The target is the quinol monooxygenase YgiN from Microbacterium: MIRTILTFDVPLDRIDSILDAYEREDILQRSMDEAGGVAADISVATDGSGRVLVTALWPDEAAYQRWVDNPFRAESNGRLGELMNGVVGVGQTFRVMSGAEG

The starting binder is a nanobody, numbered sequentially along its chain: QVQLVESGGGLVQAGGSLRLSCAASGFTDGIKIMAWYRQAPGKEREWVAAISYSTSDTRYADSVKGRFTISRDNAKNTVYLQMNSLKPEDTAVYYCNVLYDPRPNEFVLYWGQGTQVTVSA

In silico complex, binder last:
């Protein structure tokens, strides 16, 4: 399995609106359904920095690459894209080696 | 310096057609998706259509399917929106958007300044 992360820093006064856009549009679930992803979540740093983390789990790197090239990525960017104006996302890709559940 | 410039907007009667253009300049190899959005007064910006640069796959919002066509030319970095059978509800400022990956592990969204489309009854 492949795990991807995306981090971006946003002004604190935009965080609630960004999270609301994700929730209202069901962005995480629709993205997984469209691209054959396994799971995704969005998190906010607890240190008050305004850092947001979006993670996703993919069956393999090819599935992630098909997502990268899928025009579906634009569908949710109307309201979210305005809120993200001037924001740079930084991504990383990891191969999952082991895991556990609680 | 990257730039997106929309053109082709204007005033048109209902049932008419317009063709919007978006010229992207200053981008290197990294454009992934180009898309059109629109925003009517007092409303949120909404997605209209998108095209993948690597696959040429297209997608459309339900409200424009069968009436609008997104395309790009062979020279790259210019995208078009052919708008047919226009309705008063299509009145909005239309924005071009680029999803751009200029470096590994980075992505940025770029917006144009918008072009006004007005459809009169």
């Amino acid at each position: 399995m492949i795990r991807t992360i995306l981090t971006f820093d946003v002004p604190l006064d935009r965080i609630d609106s960004i999270l609301d856009a994700y929730e209202r549009e069901d962005i995480l679930q629709r993205s997984m359904d469209e691209a054959g992803g396994v799971a995704a979540d969005i998190s906010v740093a607890t240190d008050g920095s305004g850092r947001v983390l979006v993670t996703a789990l993919w069956p393999d790197e090819a599935a992630y690459q098909r997502w990268v090239d899928n025009p579906f990525r634009a569908e949710s960017n109307g309201r979210l894209g305005e809120l993200m104006n001037g924001v740079v996302g930084v991504g990383q890709t990891f191969r999952v080696m082991s895991g556990a559940e609680g | 310096q990257v730039q997106l410039v929309e053109s082709g907007g204007g005033l048109v009667q209902a049932g008419g057609s317009l063709r919007l253009s978006c010229a992207a300049s200053g981008f290197t190899d990294g454009i992934k998706i180009m898309a059109w959005y629109r925003q009517a007064p007092g409303k949120e910006r909404e997605w209209v259509a998108a095209i993948s640069y690597s696959t040429s796959d297209t997608r459309y919002a339900d409200s424009v399917k069968g009436r609008f066509t997104i395309s790009r030319d062979n020279a790259k970095n210019t995208v078009y929106l052919q708008m047919n059978s226009l309705k008063p509800e299509d009145t909005a400022v239309y924005y071009c958007n680029v999803l751009y990956d200029p470096r590994p592990n980075e992505f940025v969204l770029y917006w144009g300044q918008g072009t006004q489309v007005t459809v009169s009854a």

All structures and all shifts in binding described here come from computation, not measurement.

The first variant makes two changes in the binder's CDR2, S52K and R59Y. S52 hydrogen-bonds to the backbone of target D69 and rests against P71, while R59 forms salt bridges with target E34 and E75 and lies across P71 and F72. Modeling suggests that the binder loses much of its affinity, and the starting design remains the parent. No reliable binding arrangement emerges. Lysine may be too long for the serine's place, and tyrosine cannot pair charges with the glutamates, but either change could be responsible.

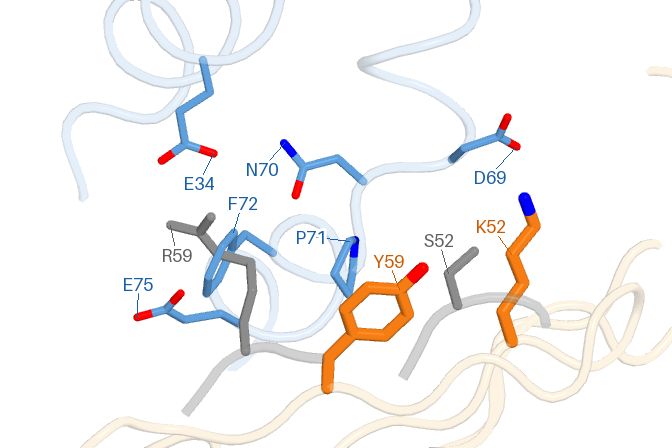
R59Y and S52K near target E34, D69, P71 and E75, with old side chains in gray, new ones in orange and target residues in blue. Dashes in these pictures mark polar contacts in a single prediction; the text goes by what most predictions agree on, which may be fewer bonds.

A35L and N105Q follow. In CDR1, A35 only grazes target A74; in CDR3, N105 lies against G91 of a target strand, sharing a backbone hydrogen bond. The model indicates severely impaired binding, and the parent stands. The variant cannot be placed with confidence, so crowding by either larger side chain is only a guess.

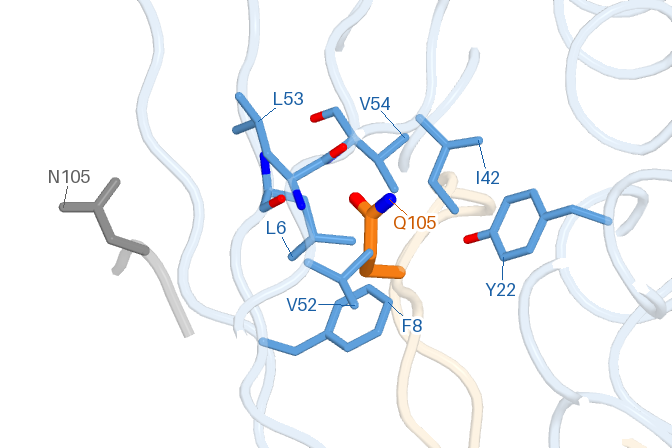
N105Q, with the variant laid onto the parent's pose, and target residues including L6, F8 and Y22.

D101E and E106T alter CDR3 residues that brush target V68 and G89, respectively. Predicted affinity stays about level, and neither change is kept. E101 finds no lasting contact and T106 only skims target V88 and G89. Binder V108 and W111 gain contacts with target G86 and N85, to no evident benefit.

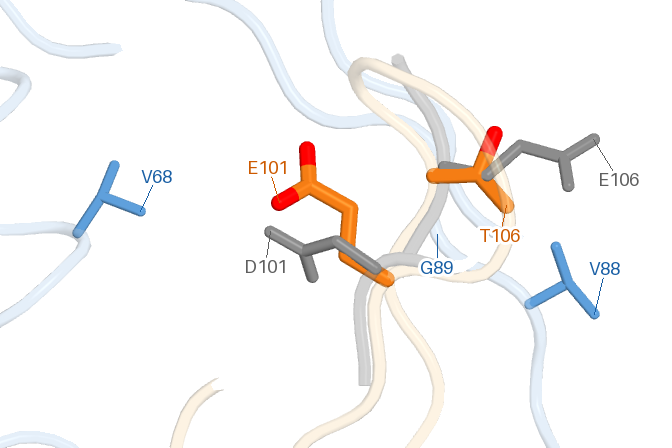
E106T and D101E with target V68, V88 and G89.

Also in CDR3, E106D is paired with L109N. E106 has only its faint contact with target G89, and L109 lightly meets N77 and G81. The prediction places this variant above the parent, which it replaces. D106 now hydrogen-bonds to the backbone of target G91, and its neighbor N105 to target T93, although binder I33 loses contact with target R73. N109 remains loosely engaged. The shorter acid may fit the strand better, but its contribution cannot be separated from that of L109N.

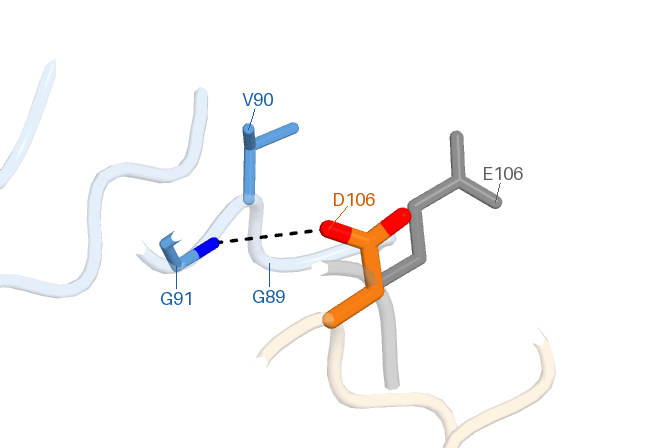
E106D beside target G89, V90 and G91.

I33P changes a CDR1 residue that sits against target P71. Carrying it, the modeled complex appears far less stable, and the change is dropped. P33 touches the target from V68 through P71, but the binder shifts. Its framework residues Y37 and W47 lose their packing against target A74, and its E44 loses a salt bridge to target R24, while Y37 finds new backbone hydrogen bonds. Proline's rigid ring probably gains local contact at the expense of the wider fit.

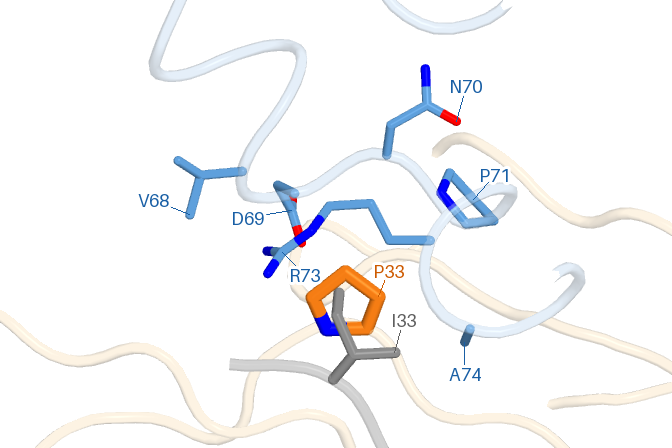
I33P with target V68, D69, N70, P71, R73 and A74.

N97G and N105G remove two CDR3 side chains. N97 is marginally in touch with target N77, whereas N105 bonds to G91 and T93. Modeling suggests that the binder roughly retains its affinity, and the parent is unchanged. The glycines contribute little contact, and binder D106 and F107 lose their hydrogen bonds to the target strand. Gains elsewhere may compensate, including binder I33 against target R73 and a salt bridge from binder E44 to target R79. Neither asparagine seems indispensable.

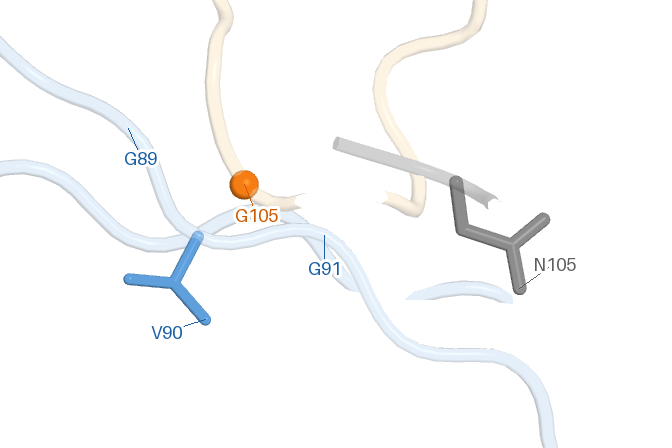
N105G near target G89, V90 and G91, with the parent laid onto the variant's pose.

R59S comes with F107W. R59 bridges target E34 and E75, and F107, in CDR3, pairs its backbone with target G89. The model reports impaired binding, so both changes are discarded. W107 keeps the backbone bond and reaches target M84, while S59 retains only contact with P71. The lost salt bridges are a plausible cause, though the bulkier tryptophan may share the blame.

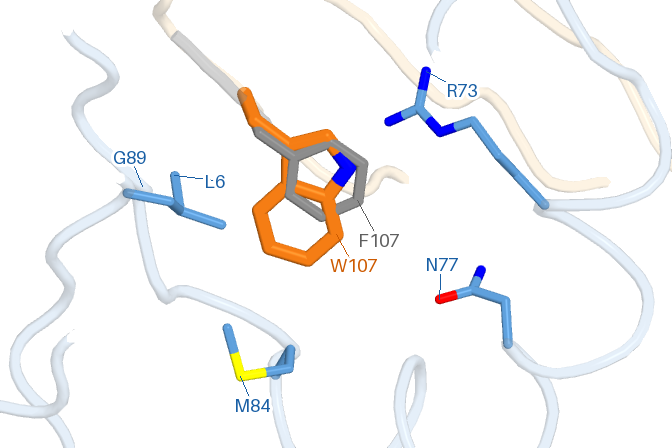
F107W with target L6, R73, N77, M84 and G89.

K32F and L99E replace a CDR1 lysine lying against target V68 and a CDR3 leucine lying against target R73. Predicted affinity falls, and the parent is retained. F32 still meets V68 and E99 forms a salt bridge with R73, but binder N105 and D106 lose their hydrogen bonds to target T93 and G91. A new ion pair has to repay the cost of shedding water, and this one may not. The phenylalanine's effect is unresolved.

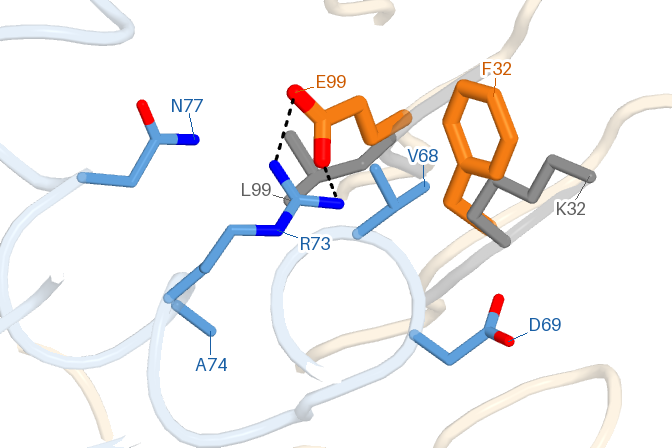
K32F and L99E with target V68, D69, R73, A74 and N77.

R59I alters just the arginine that spans target E34, E75, P71 and F72. The calculation puts it below the parent, and it is set aside. Isoleucine preserves the contacts with P71 and F72 but forms no salt bridges. This suggests that nonpolar contact is insufficient here and that the positive charge matters, consistent with the tyrosine and serine variants.

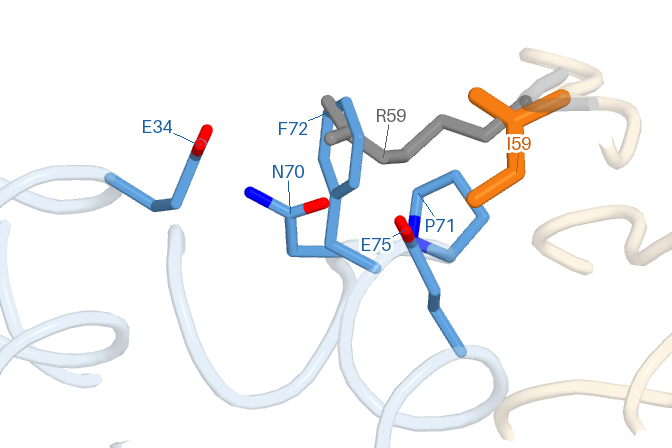
R59I with target E34, N70, P71, F72 and E75.

K32R and S54N act on neighboring parts of a target helix: K32 leans on V68, and S54, in CDR2, hydrogen-bonds to D69. With both changes the modeled complex appears more stable, and this variant becomes the parent. R32 maintains the V68 contact, while N54 keeps the hydrogen bond and also fits against D69. The amide's extra reach offers an explanation, although arginine may contribute too.

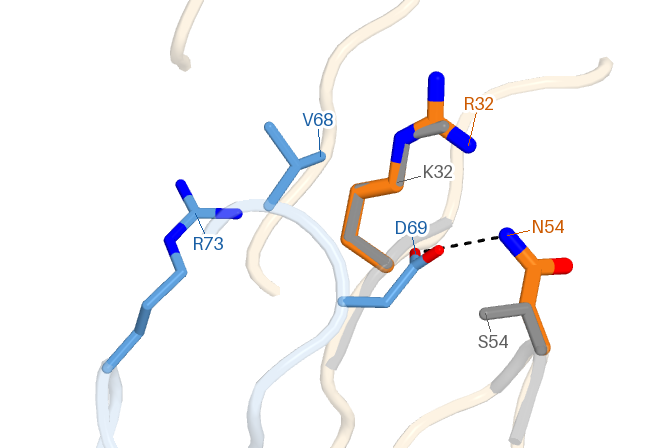
K32R and S54N with target V68, D69 and R73.

A50L is combined with N105S. A50, in CDR2, nestles against target P71, and N105 now hydrogen-bonds to target Y64 as well as G91. Modeling suggests a large loss of affinity, and neither change goes forward. There is no dependable structure to inspect. Since an earlier variant tolerated glycine at 105, suspicion falls on leucine crowding P71, but that is unproven.

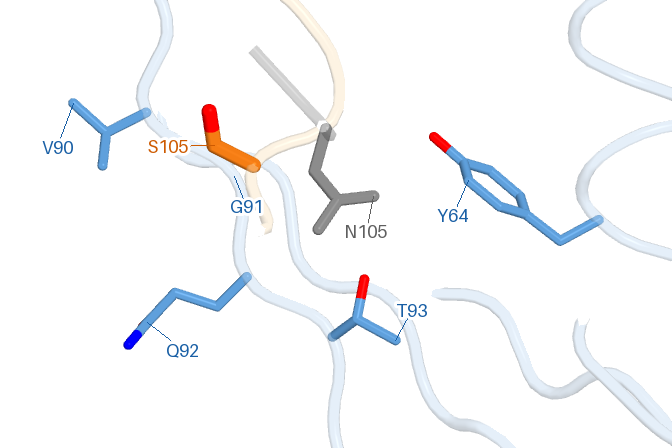
N105S with target Y64, V90, G91, Q92 and T93.

N109D puts a charge on a residue only loosely associated with target N77, G81, M84 and N85. The model finds binding essentially unaltered, and the parent keeps its asparagine. D109 merely brushes N85. Elsewhere, binder R32 gains a hydrogen bond to target Q65, but N105 loses its hold on target G91 and R59 comes near the like-charged target R30. These effects may cancel.

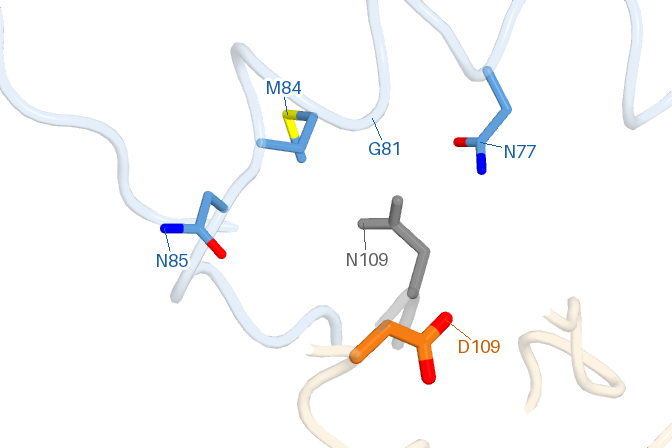
N109D with target N77, G81, M84 and N85.

R32N and N109W change the residue against target V68 and the one skimming the region from N77 to N85. Predicted affinity falls steeply, and the variant is not adopted. W109 settles against target N77, L80 and M84, but N32 hardly reaches V68, and binder Y37 loses its packing on target A74. The short side chain at 32 may give up useful contact, or the tryptophan may wedge the framework away.

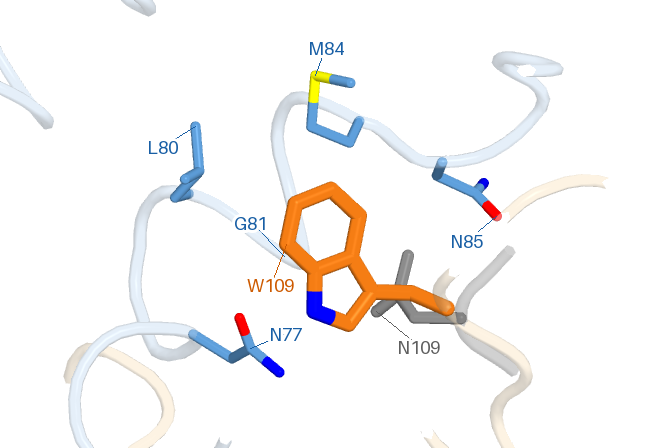
N109W with target N77, L80, G81, M84 and N85.

F107T replaces an aromatic residue whose main link to the target is its backbone bond with G89. The prediction ranks it above the parent, and it is carried forward. T107 preserves that bond, while binder N105 loses its backbone bond to target G91, so the contacts do not explain the gain. Threonine's preference for extended backbones may suit pairing with a strand.

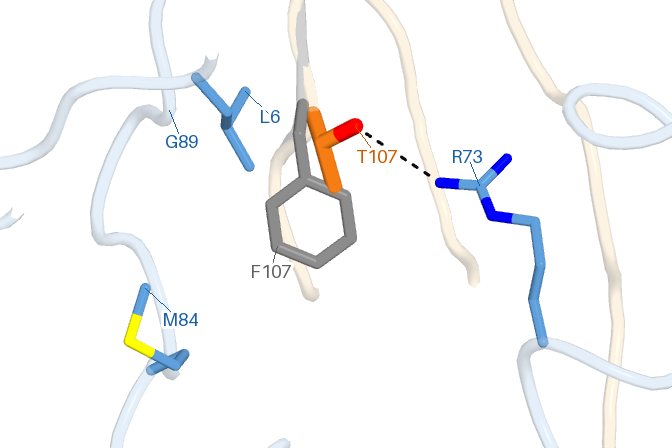
F107T with target L6, R73, M84 and G89.

I51F and D57R both fall in CDR2, where I51 grazes target P71 and D57 presses against it. The modeled complex appears much less stable, leaving the parent in place. No trustworthy orientation is found. Phenylalanine could distort the loop, or arginine could repel the binder's nearby R59, but the two cannot be told apart.

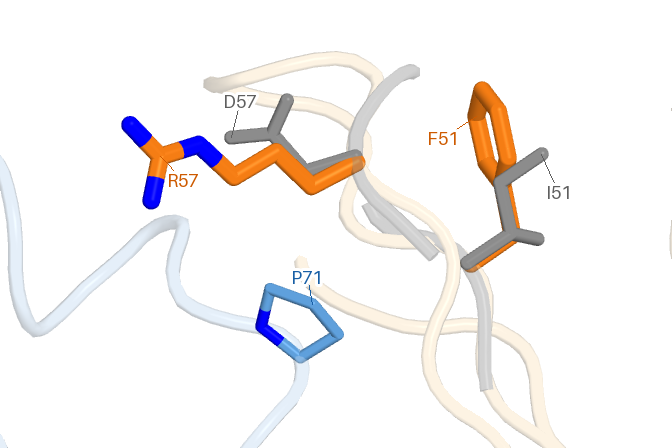
D57R and I51F near target P71, with the variant laid onto the parent's pose.

D106S shortens the residue that hydrogen-bonds to the backbone of target G91. Modeling suggests that the binder loses affinity, and the aspartate stays. Serine lacks the bond and only brushes target G89, and binder W111 loses contact with target N85. Glutamate and threonine did not make this bond either, so aspartate seems to have the appropriate reach and chemistry, although the double-glycine variant lost the bond without a net penalty.

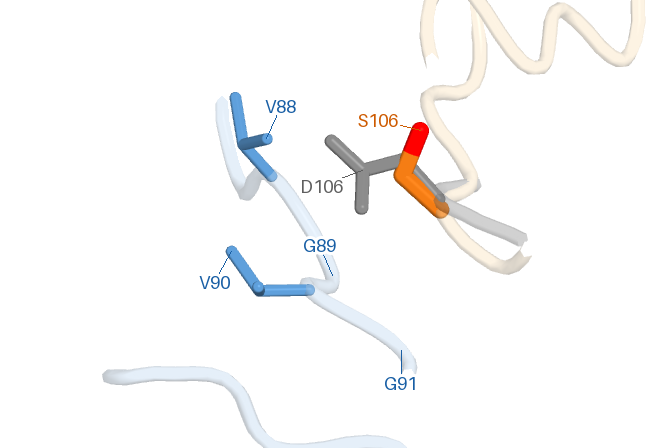
D106S with target V88, G89, V90 and G91.

D57Y offers an aromatic ring where aspartate meets target P71. The model indicates impaired binding, and the change is not retained. Y57 still lies against P71 and binder L99 gains contact with target A74, but binder N54 no longer fits closely against target D69. As in the arginine variant, a larger residue lacking the negative charge may unsettle CDR2.

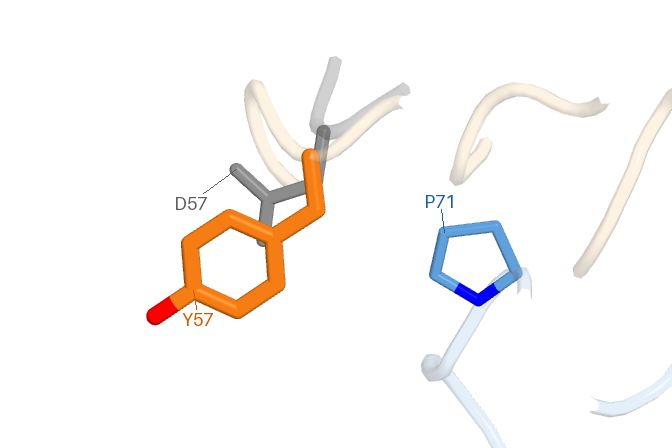
D57Y beside target P71.

D101E, now on its own, lengthens a CDR3 residue in faint contact with target V68. Predicted affinity rises, and the variant becomes the parent. E101 itself is no more engaged than before, but binder D106, T107 and V108 gain contacts with target V88, L6 and V87, respectively, while N109 loses a hydrogen bond to target N77. The benefit is probably indirect, through the seating of CDR3. The same change brought no gain alongside E106T in the starting design, so its value may depend on its neighbors.

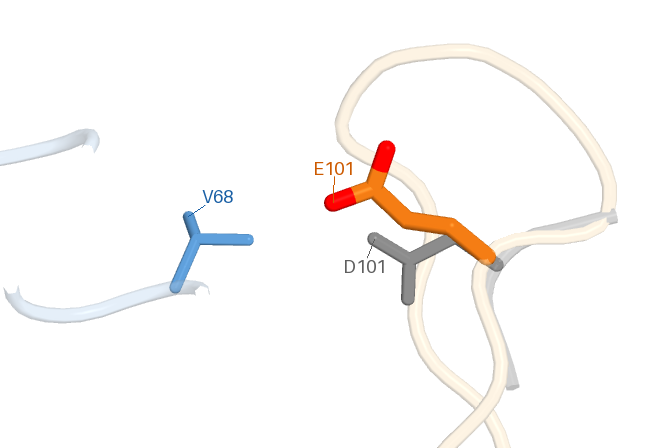
D101E near target V68.

This variant is the best overall. It carries K32R, S54N, D101E, E106D, F107T and L109N, and is predicted to bind far better than the starting design, with a confidently modeled interface.

Its sequence is: QVQLVESGGGLVQAGGSLRLSCAASGFTDGIRIMAWYRQAPGKEREWVAAISYNTSDTRYADSVKGRFTISRDNAKNTVYLQMNSLKPEDTAVYYCNVLYEPRPNDTVNYWGQGTQVTVSA

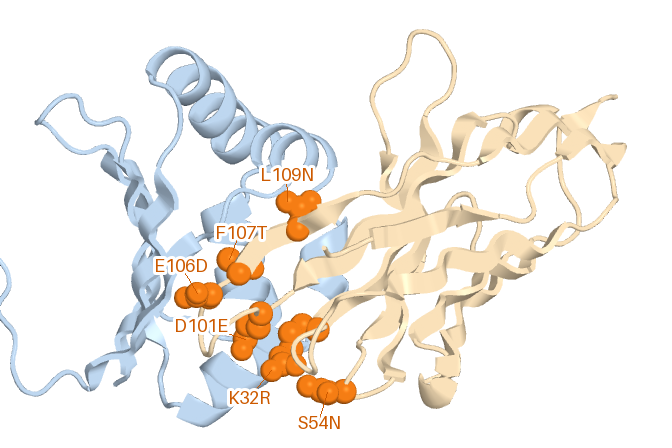
The final complex, with the target in pale blue, the binder in pale orange and the side chains that differ from the start as orange spheres.

For this target, the predictions favor a binder that covers the largely helical surface from V68 to E82 and runs CDR3 along the loop and strand from G86 to G91. The clearest preference is for arginine at binder position 59, pairing with target E34 and E75. Around target P71 they favor isoleucine at binder position 33 and aspartate at 57, with A50 and S52 probably best left small. A long basic residue at 32 and asparagine at 54 are favored as a pair against target V68 and D69. The binder's framework also carries the modeled interface, with Y37 and W47 against target A74, W111 against G81, and E44 and R45 forming salt bridges to R24 and E82.

In CDR3, the predictions favor compact polar residues: aspartate at 106 to bond with target G91, threonine at 107 pairing with G89, and asparagine or aspartate at 109. Glutamate at 101 appears to help in that setting. They disfavor proline at 33, loss of the charge at 59, serine at 106 and, with less certainty, added bulk around target P71. A new local contact is worth little in these models if the rest of the binder loses its fit.